# Antibody substitutions against a YHS domain-containing protein

The target is a YHS domain-containing protein from Actinomycetes, possibly a single domain of it.

Target sequence: MAHEHNHDHGHEHAHGGHSHTPAAAPGEELAQCPVMPGSMAVKAEAEAAGLVREYEGTTYYLCCDACAPMFDADPAQYVGA

Starting antibody Fv, numbered sequentially along each chain: VH: QVQLQQSGAELMKPGASVKISCKATGYTSTSDFIEWVKQRPGHGLEWIGEILLARGLTHYNEKFKGKATFTADKSSNTAYMQLSSLTSEDSAVYYCARTDYEDETGEFYWGQGTSVTVSS VL: DIKMTQSPSSMYASLGERVTITCKASQDIYNFLNWFQQKPGKSPKTLIYRTSNLADGVPSRFSGSGSGQDYSLTISSLEYEDMGIYYCLQDFRAPFTFGSGTKLEIK

Folding the sequences together gives this model.
Amino acid sequence: MAHEHNHDHGHEHAHGGHSHTPAAAPGEELAQCPVMPGSMAVKAEAEAAGLVREYEGTTYYLCCDACAPMFDADPAQYVGA
Amino acid sequence: QVQLQQSGAELMKPGASVKISCKATGYTSTSDFIEWVKQRPGHGLEWIGEILLARGLTHYNEKFKGKATFTADKSSNTAYMQLSSLTSEDSAVYYCARTDYEDETGEFYWGQGTSVTVSS
Amino acid sequence: DIKMTQSPSSMYASLGERVTITCKASQDIYNFLNWFQQKPGKSPKTLIYRTSNLADGVPSRFSGSGSGQDYSLTISSLEYEDMGIYYCLQDFRAPFTFGSGTKLEIK
């Protein structure tokens, strides 16, 4: 992956990554949805649509409106391994 | 290497239900989804939905809600898809495929397919 | 839902010809685009994942490219064994959706 100092957040690609929400994501622009981890959220899109959540010090980005009530009802179910 | 083995072909009557199995062998992980895909002649490929094998978490294509139901047996690494209230429109080859949402490749590994034929 | 418009639906090509098949997504899919080959009576086989990565065992004459909404599969020099049906699939966001397929035949 290429890097840009102000637009790319470095080389946070998932090359052999150990922790994992964004292991499959191509960089800072995307995040895996905790409700549907096979789907990607666009961070800017989620921010604009009110689909960002804070839980236990971690920020989560939801991929769609349908995911929000599911996450809100029981975040612990979706943030665990 | 991961391998997927699906249950055999099914000949069914309208109105019945059928349950198709998909067993994963070889290397597996807790982030494995089993994807279910329908193929009818002239209709291409349709994603039915997925189940996270380790936790039983399911996501369905809205088109197939009420038609397909996914379950999993974690101890045997086997996913199941039940199709209910069968009609001729359900006659198809059904595939399972393994994906791993933590694997940066995201590659699909396909089962061999299960033919379901619905006739009177 | 993200719609995938695949073209052409079928084509004839000569041995050694360069072949290109395209898929257009209804929105940006951020390179989450896969190409599969399916031969009669067989399950799909992954050719390309993440737009441009060649799956293990796939000949190097296959390549993928694209970004945003526009993606292509290219066979640099067609071989007889390449006959079959080709599908694209976006796995960016559920429901995952396939292109309608391209039947490739040797003339």

All structures here are computer models, and the effects on binding are predicted from them, not measured.

## 1. Light F92Y

Light Phe92, in CDR-L3, lies against target Leu30 and Met40 and forms a backbone hydrogen bond with Met40. Tyrosine is predicted to weaken binding, so the starting design remains the running best. The mutant cannot be placed reliably, but a hydroxyl may be unwelcome among these nonpolar side chains.

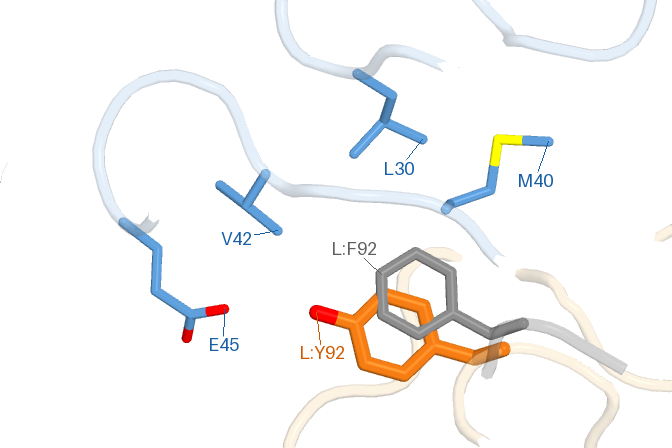
Light F92Y overlaid on the earlier pose near target Leu30 and Met40, with the old side chain gray, the new one orange and target residues blue. Each close-up shows one of several predicted models, with close polar atoms joined by dashes; the text counts only contacts that most of the models share.

## 2. Light R93Y

Light Arg93 hydrogen-bonds to the backbone of target Met40 and forms a salt bridge with Glu45. The substitution is computed to be unfavorable and is dropped. No dependable pose emerges; losing a flexible, charged side chain for a rigid ring may be the cost.

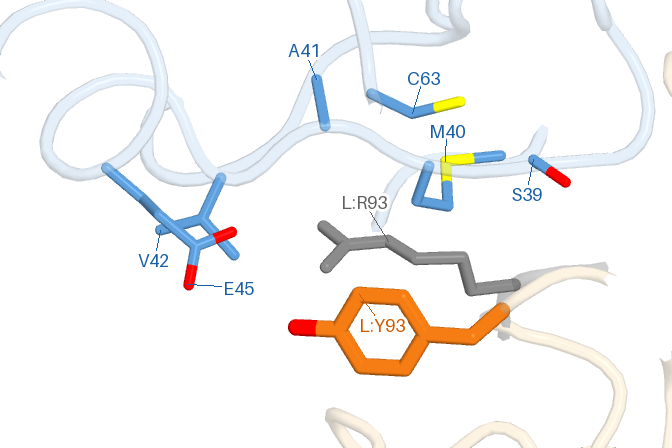
Light R93Y overlaid on the earlier pose near target Met40 and Glu45.

## 3. Heavy F33L

Heavy Phe33, in CDR-H1, rests against target Pro37. The mutant is predicted to bind better and becomes the running best. Leucine only grazes target Gly38, but the pose shifts, bringing heavy Leu57 against target Gln77 and heavy Tyr101 against target Gln32. The smaller side chain probably lets its neighbors settle onto the target.

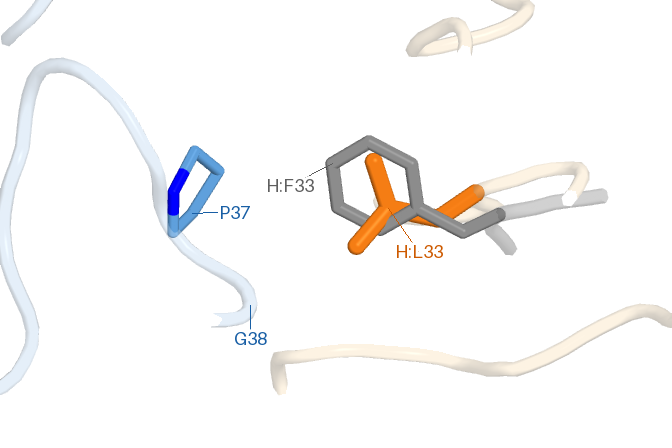
Heavy F33L beside target Pro37 and Gly38.

## 4. Light F32W/F92D

Both light phenylalanines contact target Met40, and Phe92 also meets Leu30. The pair is predicted to weaken binding greatly and is discarded. With no trustworthy pose, the cause is uncertain: aspartate brings charge to a nonpolar patch, and tryptophan adds bulk.

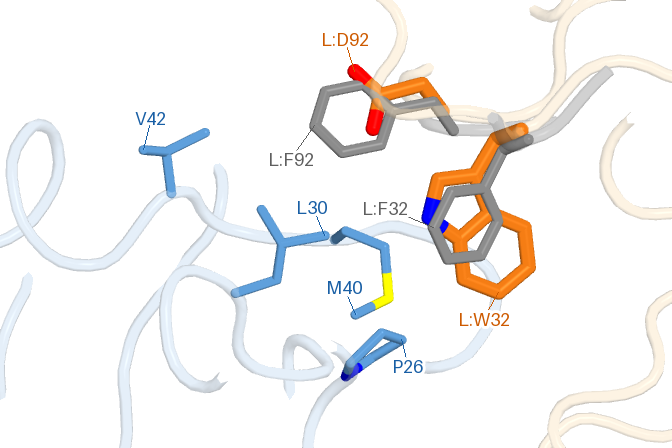
Light F32W/F92D overlaid on the earlier pose near target Pro26, Leu30 and Met40.

## 5. Heavy L53P with light A94I/F96W

Heavy Leu53 has no steady target contact. Light Ala94 hydrogen-bonds through its backbone to target Ser39, and light Phe96 skims target Gly38 and Ser39. Together the substitutions are predicted to strengthen binding greatly, and all enter the running best.

Light Ile94 keeps the backbone bond and adds packing against target Met36 and Gly38. Light Trp96 covers Gly38 and hydrogen-bonds to its backbone, which a phenylalanine ring cannot do. Heavy Pro53 makes no steady contact. In the shifted pose, heavy Glu50 also bonds to the Gly38 backbone, while heavy Leu33 and Leu57 reach target Pro37, the latter leaving Gln77. A closer fit around this target loop is the likely benefit, though this mutant cannot apportion the credit.

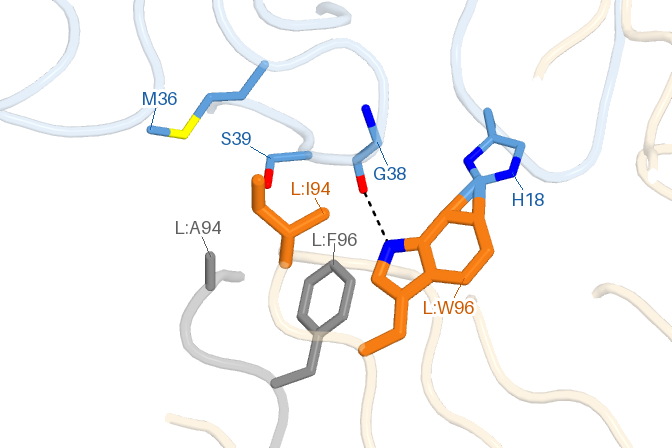
Light A94I/F96W beside target Met36, Gly38 and Ser39.

## 6. Heavy R55S/L57Y/Y101F

Heavy Arg55 hydrogen-bonds to the backbone of target Ala76 and Val79, heavy Leu57 touches target Pro37 and Tyr78, and heavy Tyr101 now has no steady contact. This mutant is predicted to bind much worse and is set aside.

Serine loses the arginine's bonds, the new tyrosine meets target Met36 and Pro37, and phenylalanine just brushes Pro37. As the pose moves, heavy His59 loses its bond to the target Val35 backbone. The missing hydrogen bonds plausibly contribute.

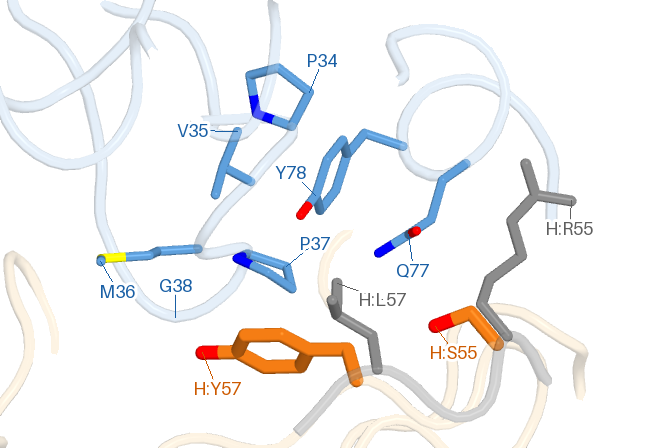
Heavy R55S/L57Y near target Met36, Pro37 and Tyr78.

## 7. Light F92Y

In the current running best, light Phe92 still contacts target Leu30 and Met40. This time tyrosine is computed to be strongly unfavorable, and phenylalanine stays. The pose is again uncertain, but losses in two backgrounds suggest that the site tolerates the hydroxyl poorly.

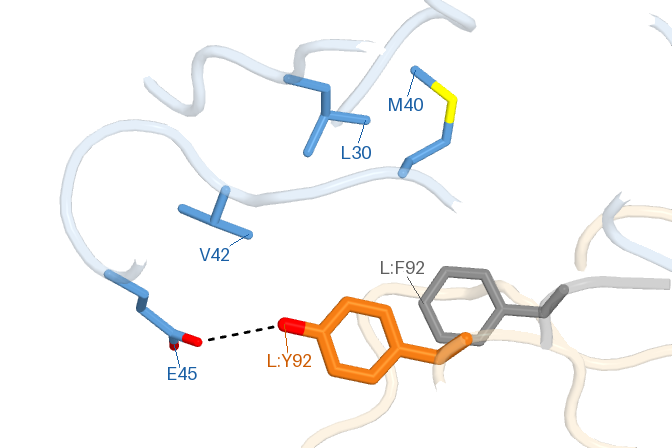
Light F92Y near target Leu30, Met40 and Val42.

## 8. Heavy L33H/L57F with light D91N

Both heavy leucines touch target Pro37, with Leu57 also reaching Tyr78; light Asp91 grazes target Gly38. The combination is predicted to weaken binding sharply and is not kept.

Histidine scarcely meets Pro37, phenylalanine lies against target Gln77 and Tyr78 instead, and asparagine remains marginal. The pose shifts, separating heavy Glu50 from target Gly38 and light Arg93 from target Ser39. A looser hold on the Pro37 loop may explain the loss.

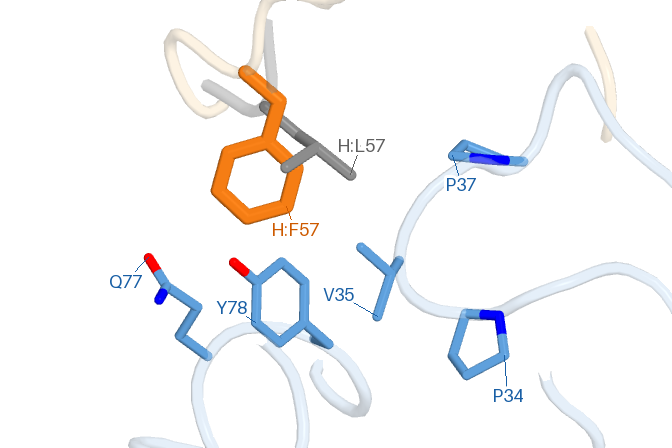
Heavy L57F near target Pro37, Gln77 and Tyr78.

## 9. Heavy L57I/Y101F

Heavy Leu57 sits against target Pro37 and Tyr78, while heavy Tyr101 lacks a steady partner. The pair is computed to be favorable and joins the running best. Isoleucine keeps both contacts, phenylalanine lightly touches target Gln32, and a pose shift brings light Phe32 against target Pro26. That added packing may help, but neither substitution can be credited alone.

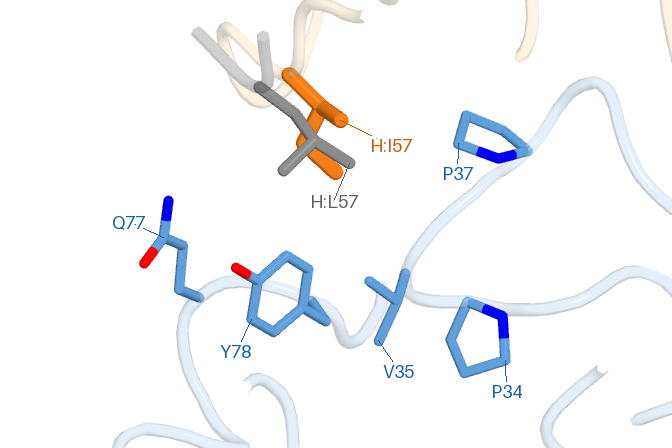
Heavy L57I beside target Pro37 and Tyr78.

## 10. Light F32Y

Light Phe32, in CDR-L1, contacts target Pro26, Leu30 and Met40. Predicted binding is essentially unchanged, so the running best keeps phenylalanine. Tyrosine makes the same contacts, suggesting that the ring does the work and that there is room here for a hydroxyl.

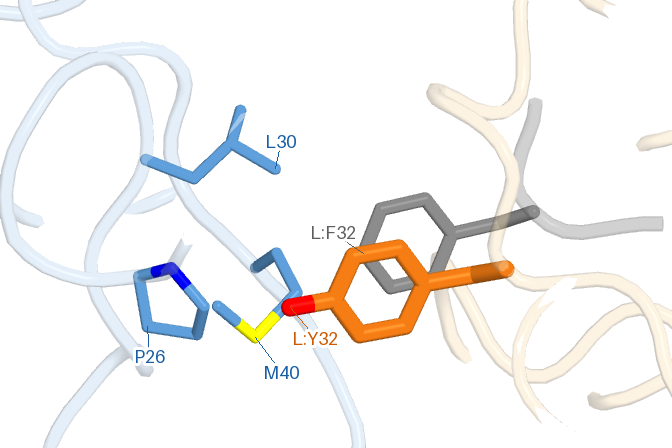
Light F32Y beside target Pro26, Leu30 and Met40.

## 11. Light I94A

Light Ile94 nestles against target Met36 and Gly38 and bonds through its backbone to Ser39. Restoring alanine is predicted to weaken binding greatly, so isoleucine stays.

The backbone bond survives, but the packing disappears. In the shifted pose, heavy Phe101 gains target Pro37, while light Phe32 loses target Pro26 and Leu30 and light Arg93 loses target Ser39. This single substitution suggests that isoleucine's bulk both fills space and steadies neighboring contacts.

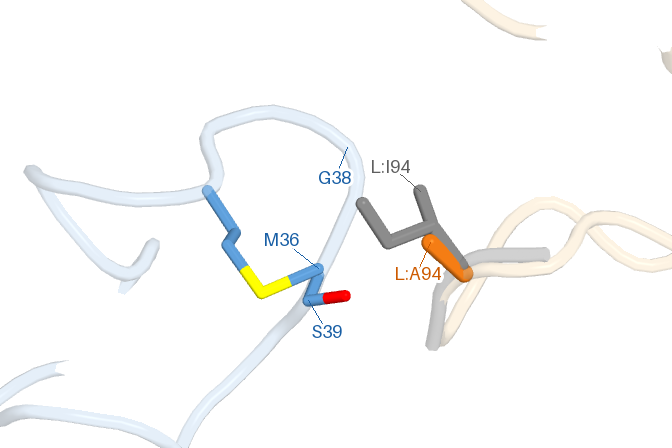
Light I94A beside target Met36, Gly38 and Ser39.

## 12. Light F32W/F92L/R93M

Light Phe32 and Phe92 share target Leu30 and Met40, and light Arg93 touches target Ser39 and bonds to the Met40 backbone. The mutant is predicted to bind far worse and is rejected. No reliable pose shows why, although changing all these neighbors of Met40 could spoil the fit around it.

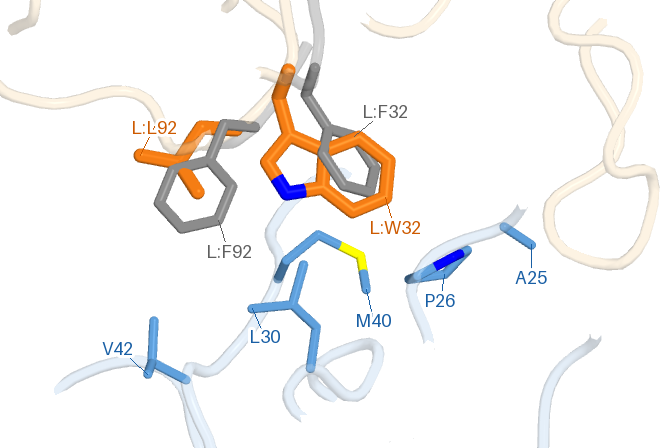
Light F32W/F92L overlaid on the earlier pose near target Pro26, Leu30 and Met40.

## 13. Heavy E50V

Heavy Glu50, in CDR-H2, hydrogen-bonds to the backbone of target Gly38. Valine is computed to be highly unfavorable, and glutamate is retained.

Valine touches target Met36 but cannot supply that bond. The shifted pose adds contacts, including light Tyr30 with target Glu29, yet costs others, including light Ile94 with target Gly38 and light Phe32 with target Pro26. The glutamate probably helps position the target loop.

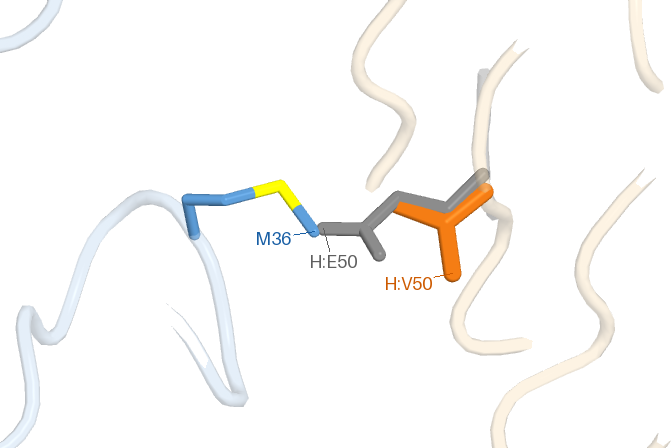
Heavy E50V beside target Met36, with the old binder overlaid on the new pose.

## 14. Heavy L33Y/I57L with light I94A

Heavy Leu33 and Ile57 flank target Pro37, and light Ile94 meets target Met36 and Gly38. Binding is predicted to weaken greatly, leaving the running best unchanged.

The antibody adopts a different pose: tyrosine touches target His18 and bonds to the Pro37 backbone, leucine meets target Met36, and alanine grazes target Ala14 and Gly17. Light I94A was costly alone, so the heavy substitutions' share is unclear.

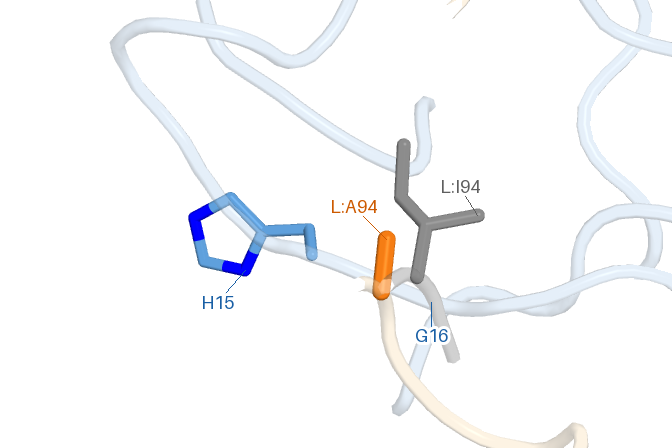
Light I94A near target His15 and Gly16, with the old binder overlaid on the new pose.

## 15. Heavy F101Y with light R93N

Heavy Phe101 brushes target Gln32; light Arg93 contacts target Ser39 and the Met40 backbone. This mutant is predicted to bind worse and is not carried forward. Tyrosine sits more fully against Gln32 and asparagine preserves the arginine's contacts, so local changes do not explain the result. The pose shifts and light Phe32 loses target Pro26, which may matter.

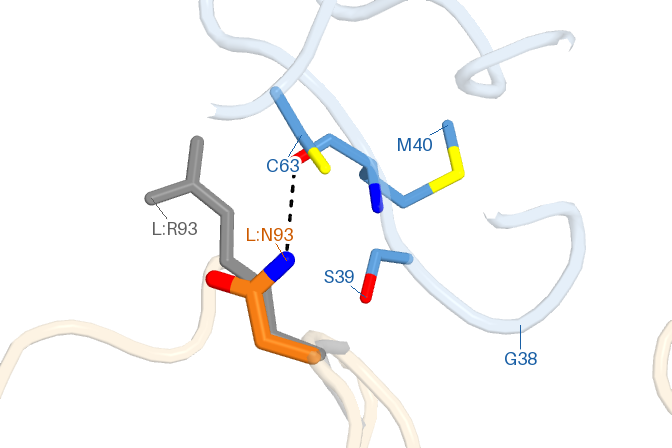
Light R93N near target Ser39 and Met40, with the old binder overlaid on the new pose.

## 16. Heavy L33Y with light I94A/W96R

Heavy Leu33 contacts target Pro37, while light Ile94 and Trp96 enclose target Gly38. The set is computed to be very unfavorable and is dropped. No credible pose is found. Losing isoleucine could suffice, and arginine also removes the broad ring covering Gly38.

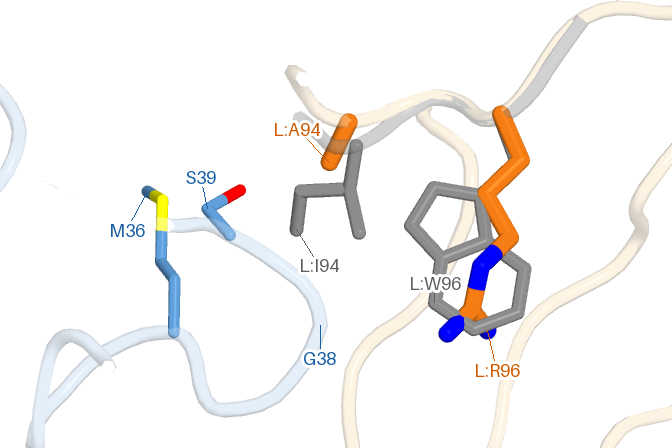
Light I94A/W96R overlaid on the earlier pose near target Met36, Gly38 and Ser39.

## 17. Heavy G106N with light D91N

Heavy Gly106 has no steady target contact, and light Asp91 only skims target Gly38. Predicted binding stays about the same, and the running best stands. Neither asparagine adds a contact, consistent with both positions being peripheral.

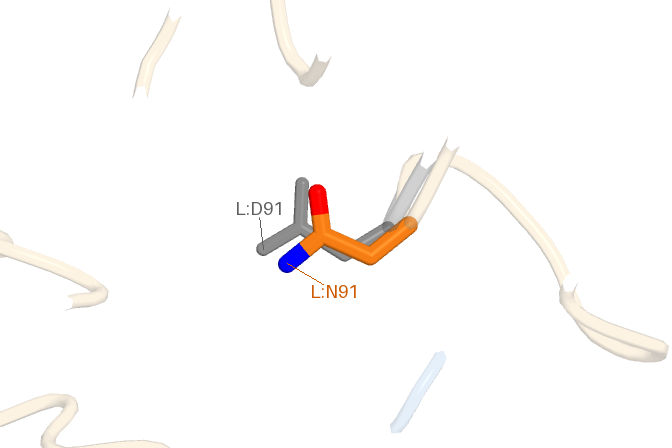
Light D91N, with no target residue close enough to be drawn.

## 18. Heavy L33F

Heavy Leu33 lies against target Pro37. Restoring phenylalanine is predicted to weaken binding greatly, so leucine stays. The mutant has no dependable pose, but the result agrees with mutant 3 and suggests that a ring fits poorly here.

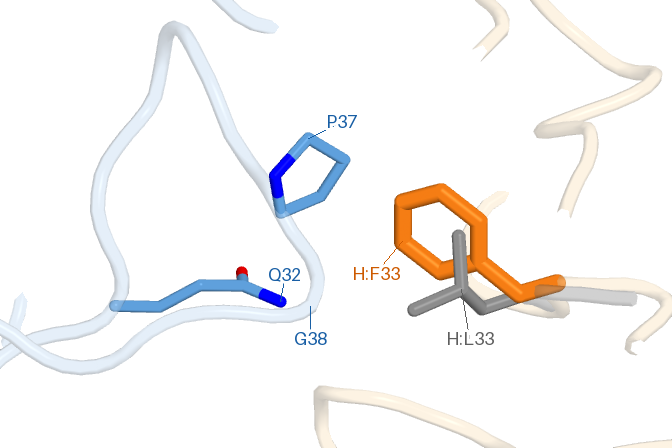
Heavy L33F overlaid on the earlier pose near target Gln32, Pro37 and Gly38.

## What the predictions favor

The best design overall is mutant 9, carrying heavy F33L/L53P/L57I/Y101F and light A94I/F96W. Its interface is modelled with confidence, and it is predicted to bind far better than the start.

Final sequence: VH: QVQLQQSGAELMKPGASVKISCKATGYTSTSDLIEWVKQRPGHGLEWIGEILPARGITHYNEKFKGKATFTADKSSNTAYMQLSSLTSEDSAVYYCARTDFEDETGEFYWGQGTSVTVSS VL: DIKMTQSPSSMYASLGERVTITCKASQDIYNFLNWFQQKPGKSPKTLIYRTSNLADGVPSRFSGSGSGQDYSLTISSLEYEDMGIYYCLQDFRIPWTFGSGTKLEIK

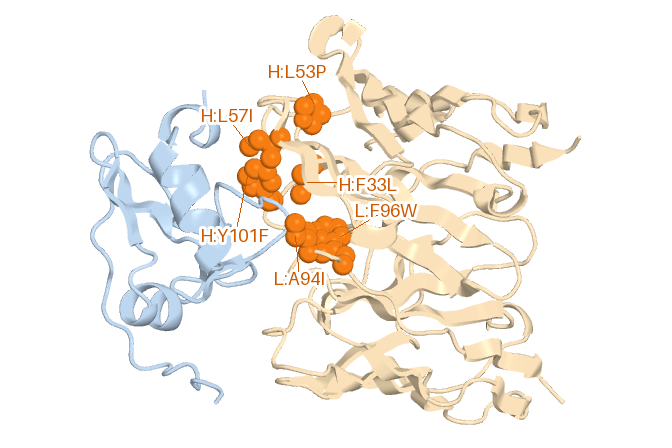
The final complex, with the target pale blue, the binder pale orange and side chains that differ from the start as orange spheres.

The predictions favor a close fit around the target loop from Val35 to Met40. Target Pro37 suits aliphatic side chains: heavy Leu33, Leu52 and Ile57, the last also reaching target Tyr78. Target Met36 and Gly38 favor the branched bulk of light Ile94. The loop's backbone takes hydrogen bonds from heavy His59 at Val35, heavy Glu50 and light Trp96 at Gly38, and light Phe92 and Arg93 at Met40.

The neighboring target patch of Pro26, Leu30, Met40 and Val42 is met by aromatic rings: light Tyr30, phenylalanine or tyrosine at light 32, and phenylalanine at light 92.

The predictions argue against phenylalanine at heavy 33, tyrosine at light 92 or 93, alanine at light 94, and trading the hydrogen bond of heavy Glu50 for nonpolar contact. Other rings at heavy 33 or 57, and tryptophan at light 32, fare poorly only in combinations, so their individual effects remain uncertain.